Scientist: What surface of the target does this nanobody cover?

Colleague: A largely helical face of coenzyme PQQ synthesis protein D (PqqD) from Fluviicoccus, where hydrophobic side chains lie beside acidic ones. All structures and binding outcomes here are computed, with no experiment behind them.

Scientist: Here are the sequences, each numbered sequentially, without an antibody scheme.

Target: MTARERLATRDWFPDPAVLQRLAVSETGFIFDPVSGQSFSTGETGVAVLKLARNLAWLDEVIDCLTGEYDAPRGQIERDLQDFAARLKELIK

Starting binder: EVQLVESGGGLVQAGESLRLSCAASGSTSNIDYRGWYRQPPGKQREGVAAISRSDSTNYAESVKGRFAISKANAKNTVYLQMNSLRPEDTAVYYCKVVRHLEVYWGQGTQVTVSS

Computed backbone of the complex, before any changes:
Amino acid sequence: MTARERLATRDWFPDPAVLQRLAVSETGFIFDPVSGQSFSTGETGVAVLKLARNLAWLDEVIDCLTGEYDAPRGQIERDLQDFAARLKELIK
Amino acid sequence: EVQLVESGGGLVQAGESLRLSCAASGSTSNIDYRGWYRQPPGKQREGVAAISRSDSTNYAESVKGRFAISKANAKNTVYLQMNSLRPEDTAVYYCKVVRHLEVYWGQGTQVTVSS
């Protein structure tokens, strides 16, 4: 078994189709036209949403973020998981 | 800006092999991931295989052991070797590149597998 299990993005995030329906502004305003829910996130959250709805595997998302942000990989992974969990709670 | 050109698609019989190629041009420095996605008839685009700049790979469960992704960095090209093809592999195959948190897609190449 490899040290990293090959987790799909949908193992943490809503399905790509659900993510694709979100209206995402560059200023961090997010609107789900199906649920009517809206919320705000920062610049990093916007980047995460764009990656998560386009990339099939969590390794891709995490690696892209470690390439662009100066933070330990473990912290990025934990923050990503927390973001995904909150997102699942907010949209159905 | 990244431009992607796929090649190698076509019509084959079940059990045969194909090799897809995707050449990247334009601003190709600092590519984090390259890969292949496919859109079967009437379905959403799904991930097939991806390879990182450090050669770490991911595969969809349905293609493990049959497909192999590889790259040639000097040529800015990613390959998908598709062996033991099945009719359910029929789809438009898209090349994908991730650079600077942006995802770029090719135009797609049709792969049709008849029984």

The starting binder is our incumbent until a variant beats it. With Asp32Gly in CDR1 and Val98Leu in CDR3, would it bind more strongly?

Colleague: No, it is predicted to weaken. Asp32 sits near the target's like-charged Glu68, and Val98 rests against the target's Leu55 and Cys64. The variant has no reliable pose, so I can't tell which replacement is responsible.

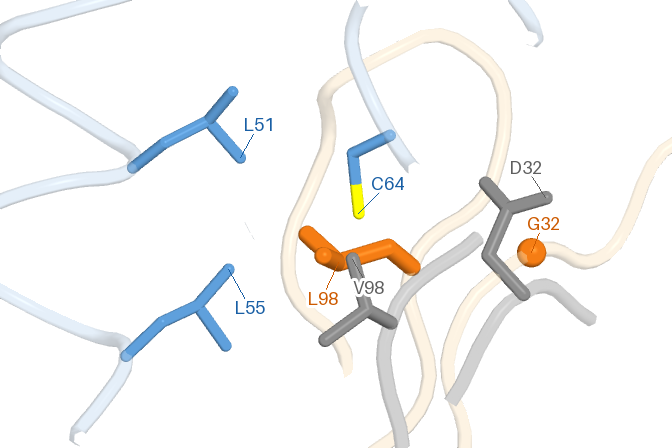
Val98Leu and Asp32Gly near target Leu51, Leu55 and Cys64, with old side chains gray, new ones orange and target residues blue. Each close-up shows one of several predicted models, with close polar atoms joined by dashes; the text counts only contacts that most of the models share.

Scientist: Would His100Tyr, in CDR3, raise or lower binding?

Colleague: Lower it, by prediction. His100 hydrogen-bonds to the target's Glu68. The larger tyrosine may not preserve that geometry, but its complex is too uncertain to say.

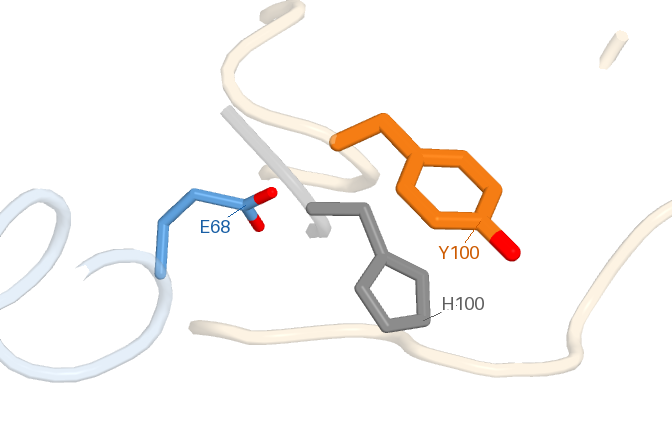
His100Tyr beside target Glu68.

Scientist: How would Tyr33Pro, Ser52His and Val103Gln, one in each CDR, change the interaction?

Colleague: They are expected to weaken it. Tyr33 lies against the target's Asp59, Glu60 and Asp63, hydrogen-bonding to the last. Ser52 grazes that aspartate, and Val103 meets the target's Asn54 and Leu55. No convincing pose remains to single out a cause.

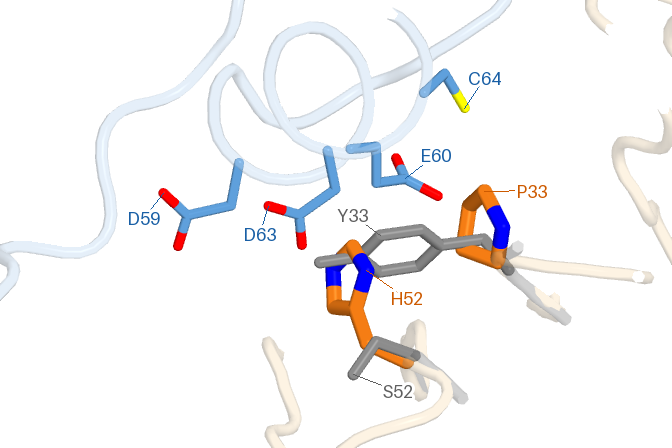
Tyr33Pro and Ser52His, laid onto the earlier pose, near target Asp59, Glu60, Asp63 and Cys64.

Scientist: Would His100Arg strengthen binding?

Colleague: No, predicted binding stays about the same. Despite its opposite charge, arginine only brushes the target's Glu68, where histidine hydrogen-bonds. Elsewhere, the binder's Lys96 trades its salt bridge with target Glu60 for a hydrogen bond to target Asn54's backbone. We keep the starting binder.

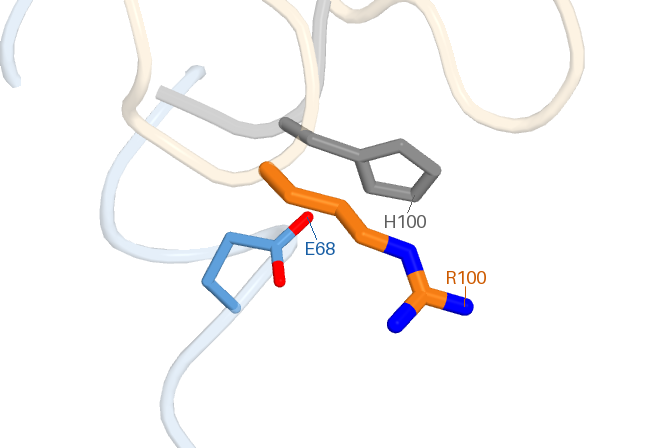
His100Arg beside target Glu68.

Scientist: Should Ser52Pro with Leu101Asp raise or lower binding?

Colleague: Lower it, the prediction says. Leu101, in CDR3, nestles against the target's Cys64, Leu65, Glu68 and Tyr69. Aspartate would bring negative charge to a greasy patch beside a glutamate, though proline could also distort CDR2. Without a dependable pose, both are guesses.

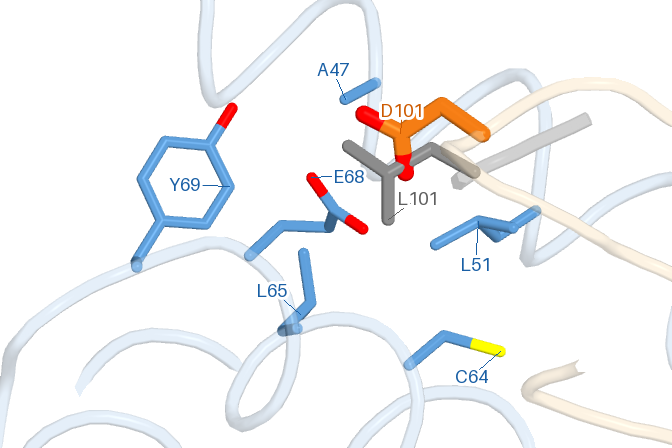
Leu101Asp, laid onto the earlier pose, among target Ala47, Leu51, Cys64, Leu65, Glu68 and Tyr69.

Scientist: What would Tyr33Val do?

Colleague: It strengthens predicted binding greatly and becomes the incumbent. Valine gives up tyrosine's contacts with the target's Asp59 and Asp63, hydrogen bond included, keeps Glu60 and gains Cys64. A compact hydrophobic group probably lets the surfaces fit together better.

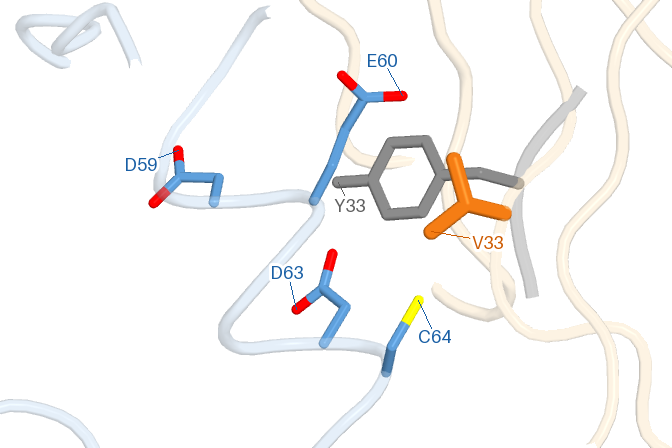
Tyr33Val with target Asp59, Glu60, Asp63 and Cys64.

Scientist: Would adding Asn58Tyr in CDR2, with Lys96Arg and Val98Phe in CDR3, tighten binding?

Colleague: No, predicted binding falls sharply. Tyr58 adds a hydrogen bond to the target's Asp63, Arg96 keeps the Glu60 salt bridge, and Phe98 spreads onto target Lys50, Leu51 and Asn54. But the binder's Tyr37 and His100 lose their hydrogen bonds to target Glu60 and Glu68, respectively. The added bulk may displace neighbors.

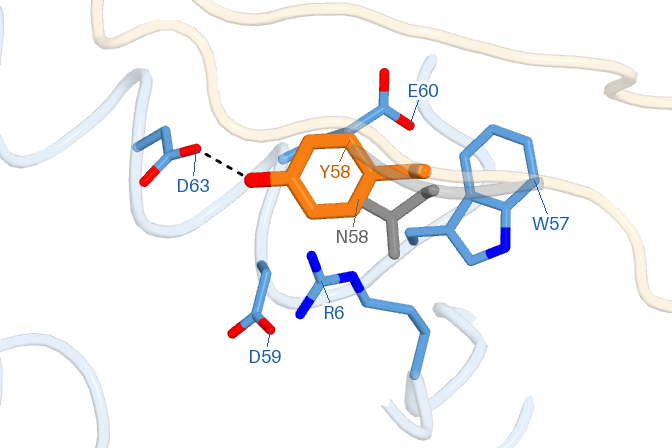
Asn58Tyr with target Arg6, Trp57, Asp59, Glu60 and Asp63.

Scientist: Which way would Val33Ile, Val98Leu and Leu101Tyr move binding?

Colleague: Far down, as modelled. Ile33 additionally reaches the target's Leu55, but Leu98 and Tyr101 both leave target Cys64 and meet Leu51. The binder's framework Tyr37 loses hydrogen bonds to target Asn54 and Glu60. Enlarging all three seems to shift the fit.

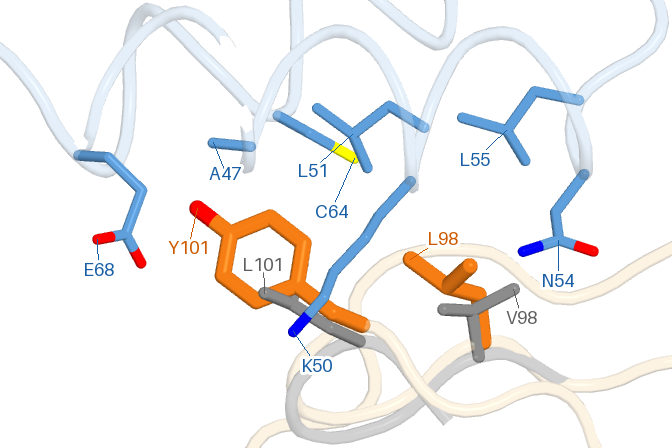
Leu101Tyr and Val98Leu, with the old binder laid onto the new pose, near target Leu51, Leu55, Cys64 and Glu68.

Scientist: How would Val33Thr, Asn58Glu and Leu101Met affect the interaction?

Colleague: They are predicted to weaken it greatly. Thr33 hydrogen-bonds to the target's Glu60 but loses valine's packing. Glu58 forms a salt bridge with target Arg6, yet approaches like-charged Asp59. Met101 reaches more of the target's hydrophobic patch but leaves Tyr69, while the binder's His100 loses hold of target Glu68. The new polar bonds may not repay those costs.

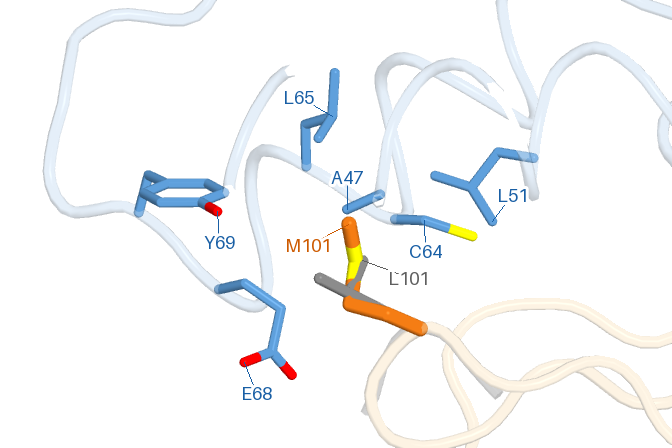
Leu101Met among target Ala47, Leu51, Cys64, Leu65, Glu68 and Tyr69.

Scientist: If the binder carried Asn30Gly in CDR1 plus His100Arg, would binding get stronger?

Colleague: Yes, by prediction, so this becomes the incumbent. Asn30 has no lasting contact, and Gly30 merely skims the target's Glu68. Arg100 leans on that glutamate without histidine's hydrogen bond. These contacts don't explain the gain, and arginine alone was neutral in the starting binder.

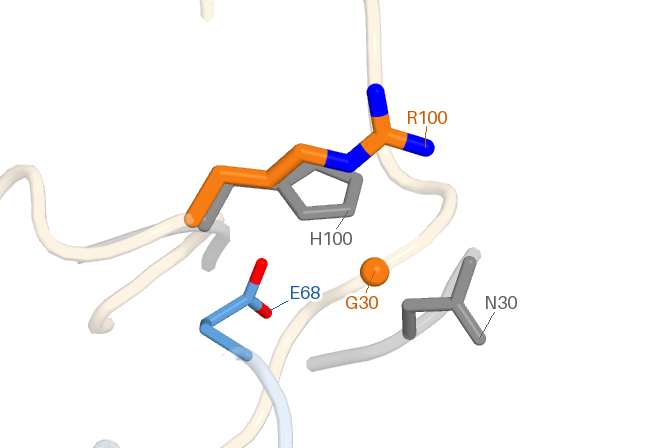
His100Arg and Asn30Gly near target Glu68.

Scientist: Would Val33Ile alone raise or lower binding?

Colleague: Lower it, in the model. Isoleucine touches the same target residues, Glu60 and Cys64, but the binder's Tyr37 loses its bond to that glutamate and its Ser52 leaves target Asp63. One extra carbon may crowd the site.

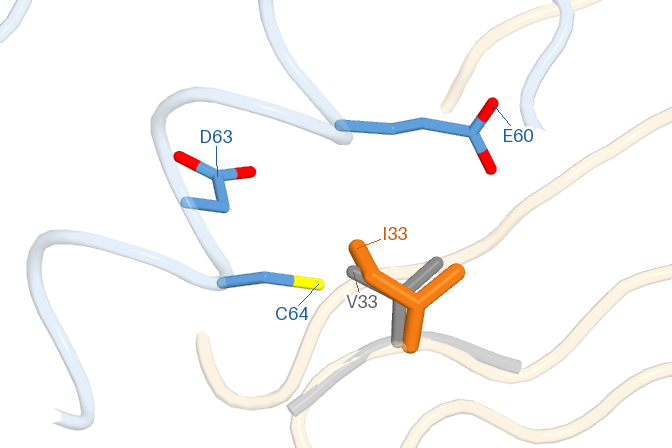
Val33Ile with target Glu60, Asp63 and Cys64.

Scientist: How would Leu101Phe change things?

Colleague: Predicted binding hardly changes. Like leucine, phenylalanine meets the target's Ala47, Glu68 and Tyr69, while exchanging Cys64 for Leu51 and Leu65. The patch seems to accept either hydrophobic shape. Leucine stays.

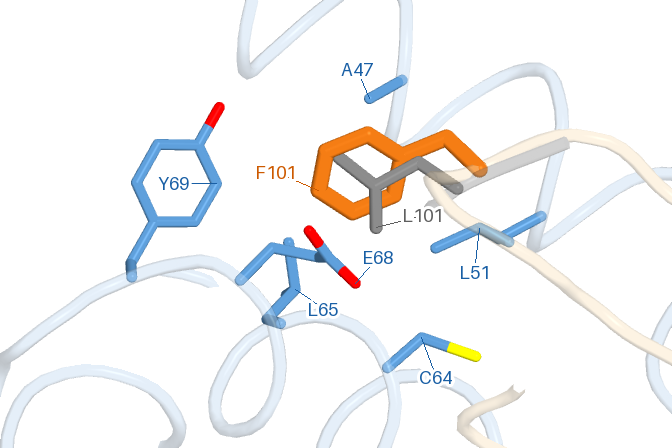
Leu101Phe among target Ala47, Leu51, Cys64, Leu65, Glu68 and Tyr69.

Scientist: Would Arg53Asn and Tyr59Ala in CDR2, together with Lys96Ala, strengthen binding?

Colleague: Yes, they are predicted to, giving a new incumbent. Arg53 and Tyr59 have only glancing contacts, and Ala96 surrenders lysine's contact with target Leu55 and salt bridge with Glu60. Meanwhile the binder's Val98, Leu101 and Trp105 gain packing on target Leu51, Leu65 and Asn54, respectively. Trimming may let CDR3 settle closer, though no single replacement can take credit.

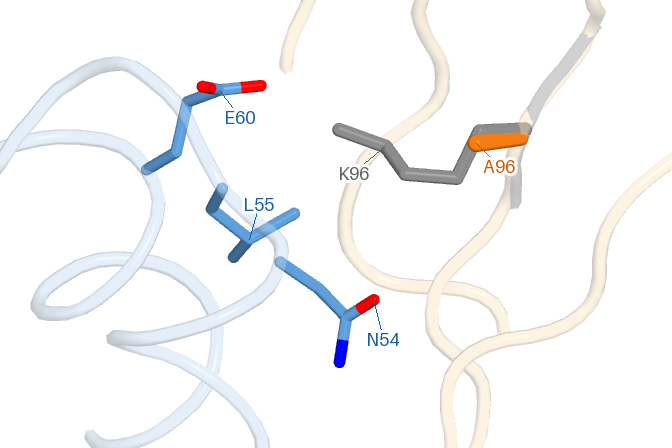
Lys96Ala with target Asn54, Leu55 and Glu60.

Scientist: Should Val33Tyr, with Glu102Asp and Val103Ile in CDR3, raise or lower binding?

Colleague: The prediction is lower. Asp102 keeps the salt bridge with the target's Lys50, while Tyr33 and Ile103 add contacts with target Leu55 and Leu51, respectively. However, the binder's Tyr37 loses packing on target Ala56, and its Trp105 loses a hydrogen bond to target Asn54. That fits the earlier preference for valine at 33 without isolating it.

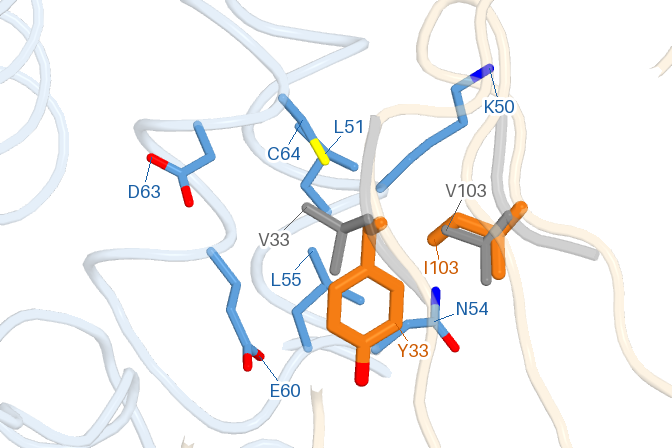
Val33Tyr and Val103Ile near target Leu51, Asn54, Leu55, Glu60 and Cys64.

Scientist: What would Arg100Ala with Glu102Gly do?

Colleague: Weaken predicted binding greatly, leaving no trustworthy pose. They remove the side chains that meet the target's Glu68 and Lys50, and glycine may also loosen CDR3.

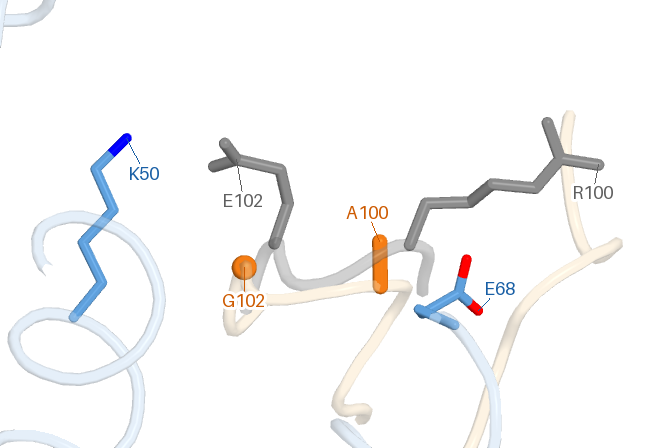
Arg100Ala and Glu102Gly, laid onto the earlier pose, near target Lys50 and Glu68.

Scientist: Would Gly30Leu make binding stronger?

Colleague: No, it is expected to stay about level. Glycine skims the target's Glu68 and leucine finds no steady partner, so this position seems peripheral. Glycine stays.

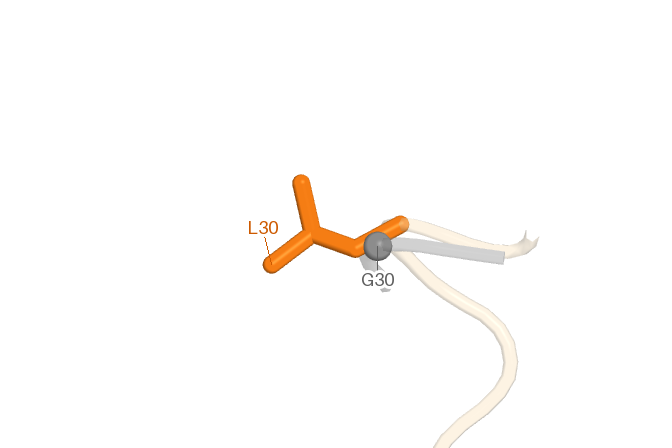
Gly30Leu, with no target residue close enough to draw.

Scientist: Which design is best overall?

Colleague: The incumbent, carrying Asn30Gly, Tyr33Val, Arg53Asn, Tyr59Ala, Lys96Ala and His100Arg. Its interface is confidently modelled, and its predicted binding is far better than the starting binder's.

Final binder: EVQLVESGGGLVQAGESLRLSCAASGSTSGIDVRGWYRQPPGKQREGVAAISNSDSTNAAESVKGRFAISKANAKNTVYLQMNSLRPEDTAVYYCAVVRRLEVYWGQGTQVTVSS

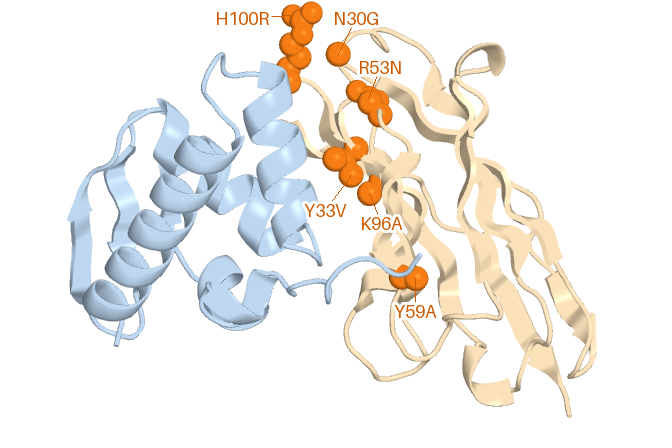
The final complex, target pale blue and binder pale orange, with side chains that differ from the start as orange spheres.

Scientist: So what does this target want from a binder?

Colleague: The predictions favor snug hydrophobic packing: a small Val33 against the target's Glu60 and Cys64, Val98 against its Leu51, Leu55 and Cys64, and leucine or phenylalanine at 101 in the patch around its Leu65 and Tyr69.

Around that core, the favored design sets Tyr37 against the backbone of target Asn54 and Ala56, Val103 and Trp105 against target Asn54, and Ala50 and Asn58 against target Trp57. Its Thr57 backbone hydrogen-bonds to target Arg6. Acidic Glu102 pairs with target Lys50, and Arg100 rests on target Glu68, while a salt bridge from binder position 96 appears dispensable.

The predictions argue against enlarging Val33, putting tyrosine at 100, or stripping 100 and 102 together. Bulk at 98 and negative charge at 101 also look unfavorable, though they appear only in combinations. Extra contacts are a poor guide when they come at the expense of the surrounding fit.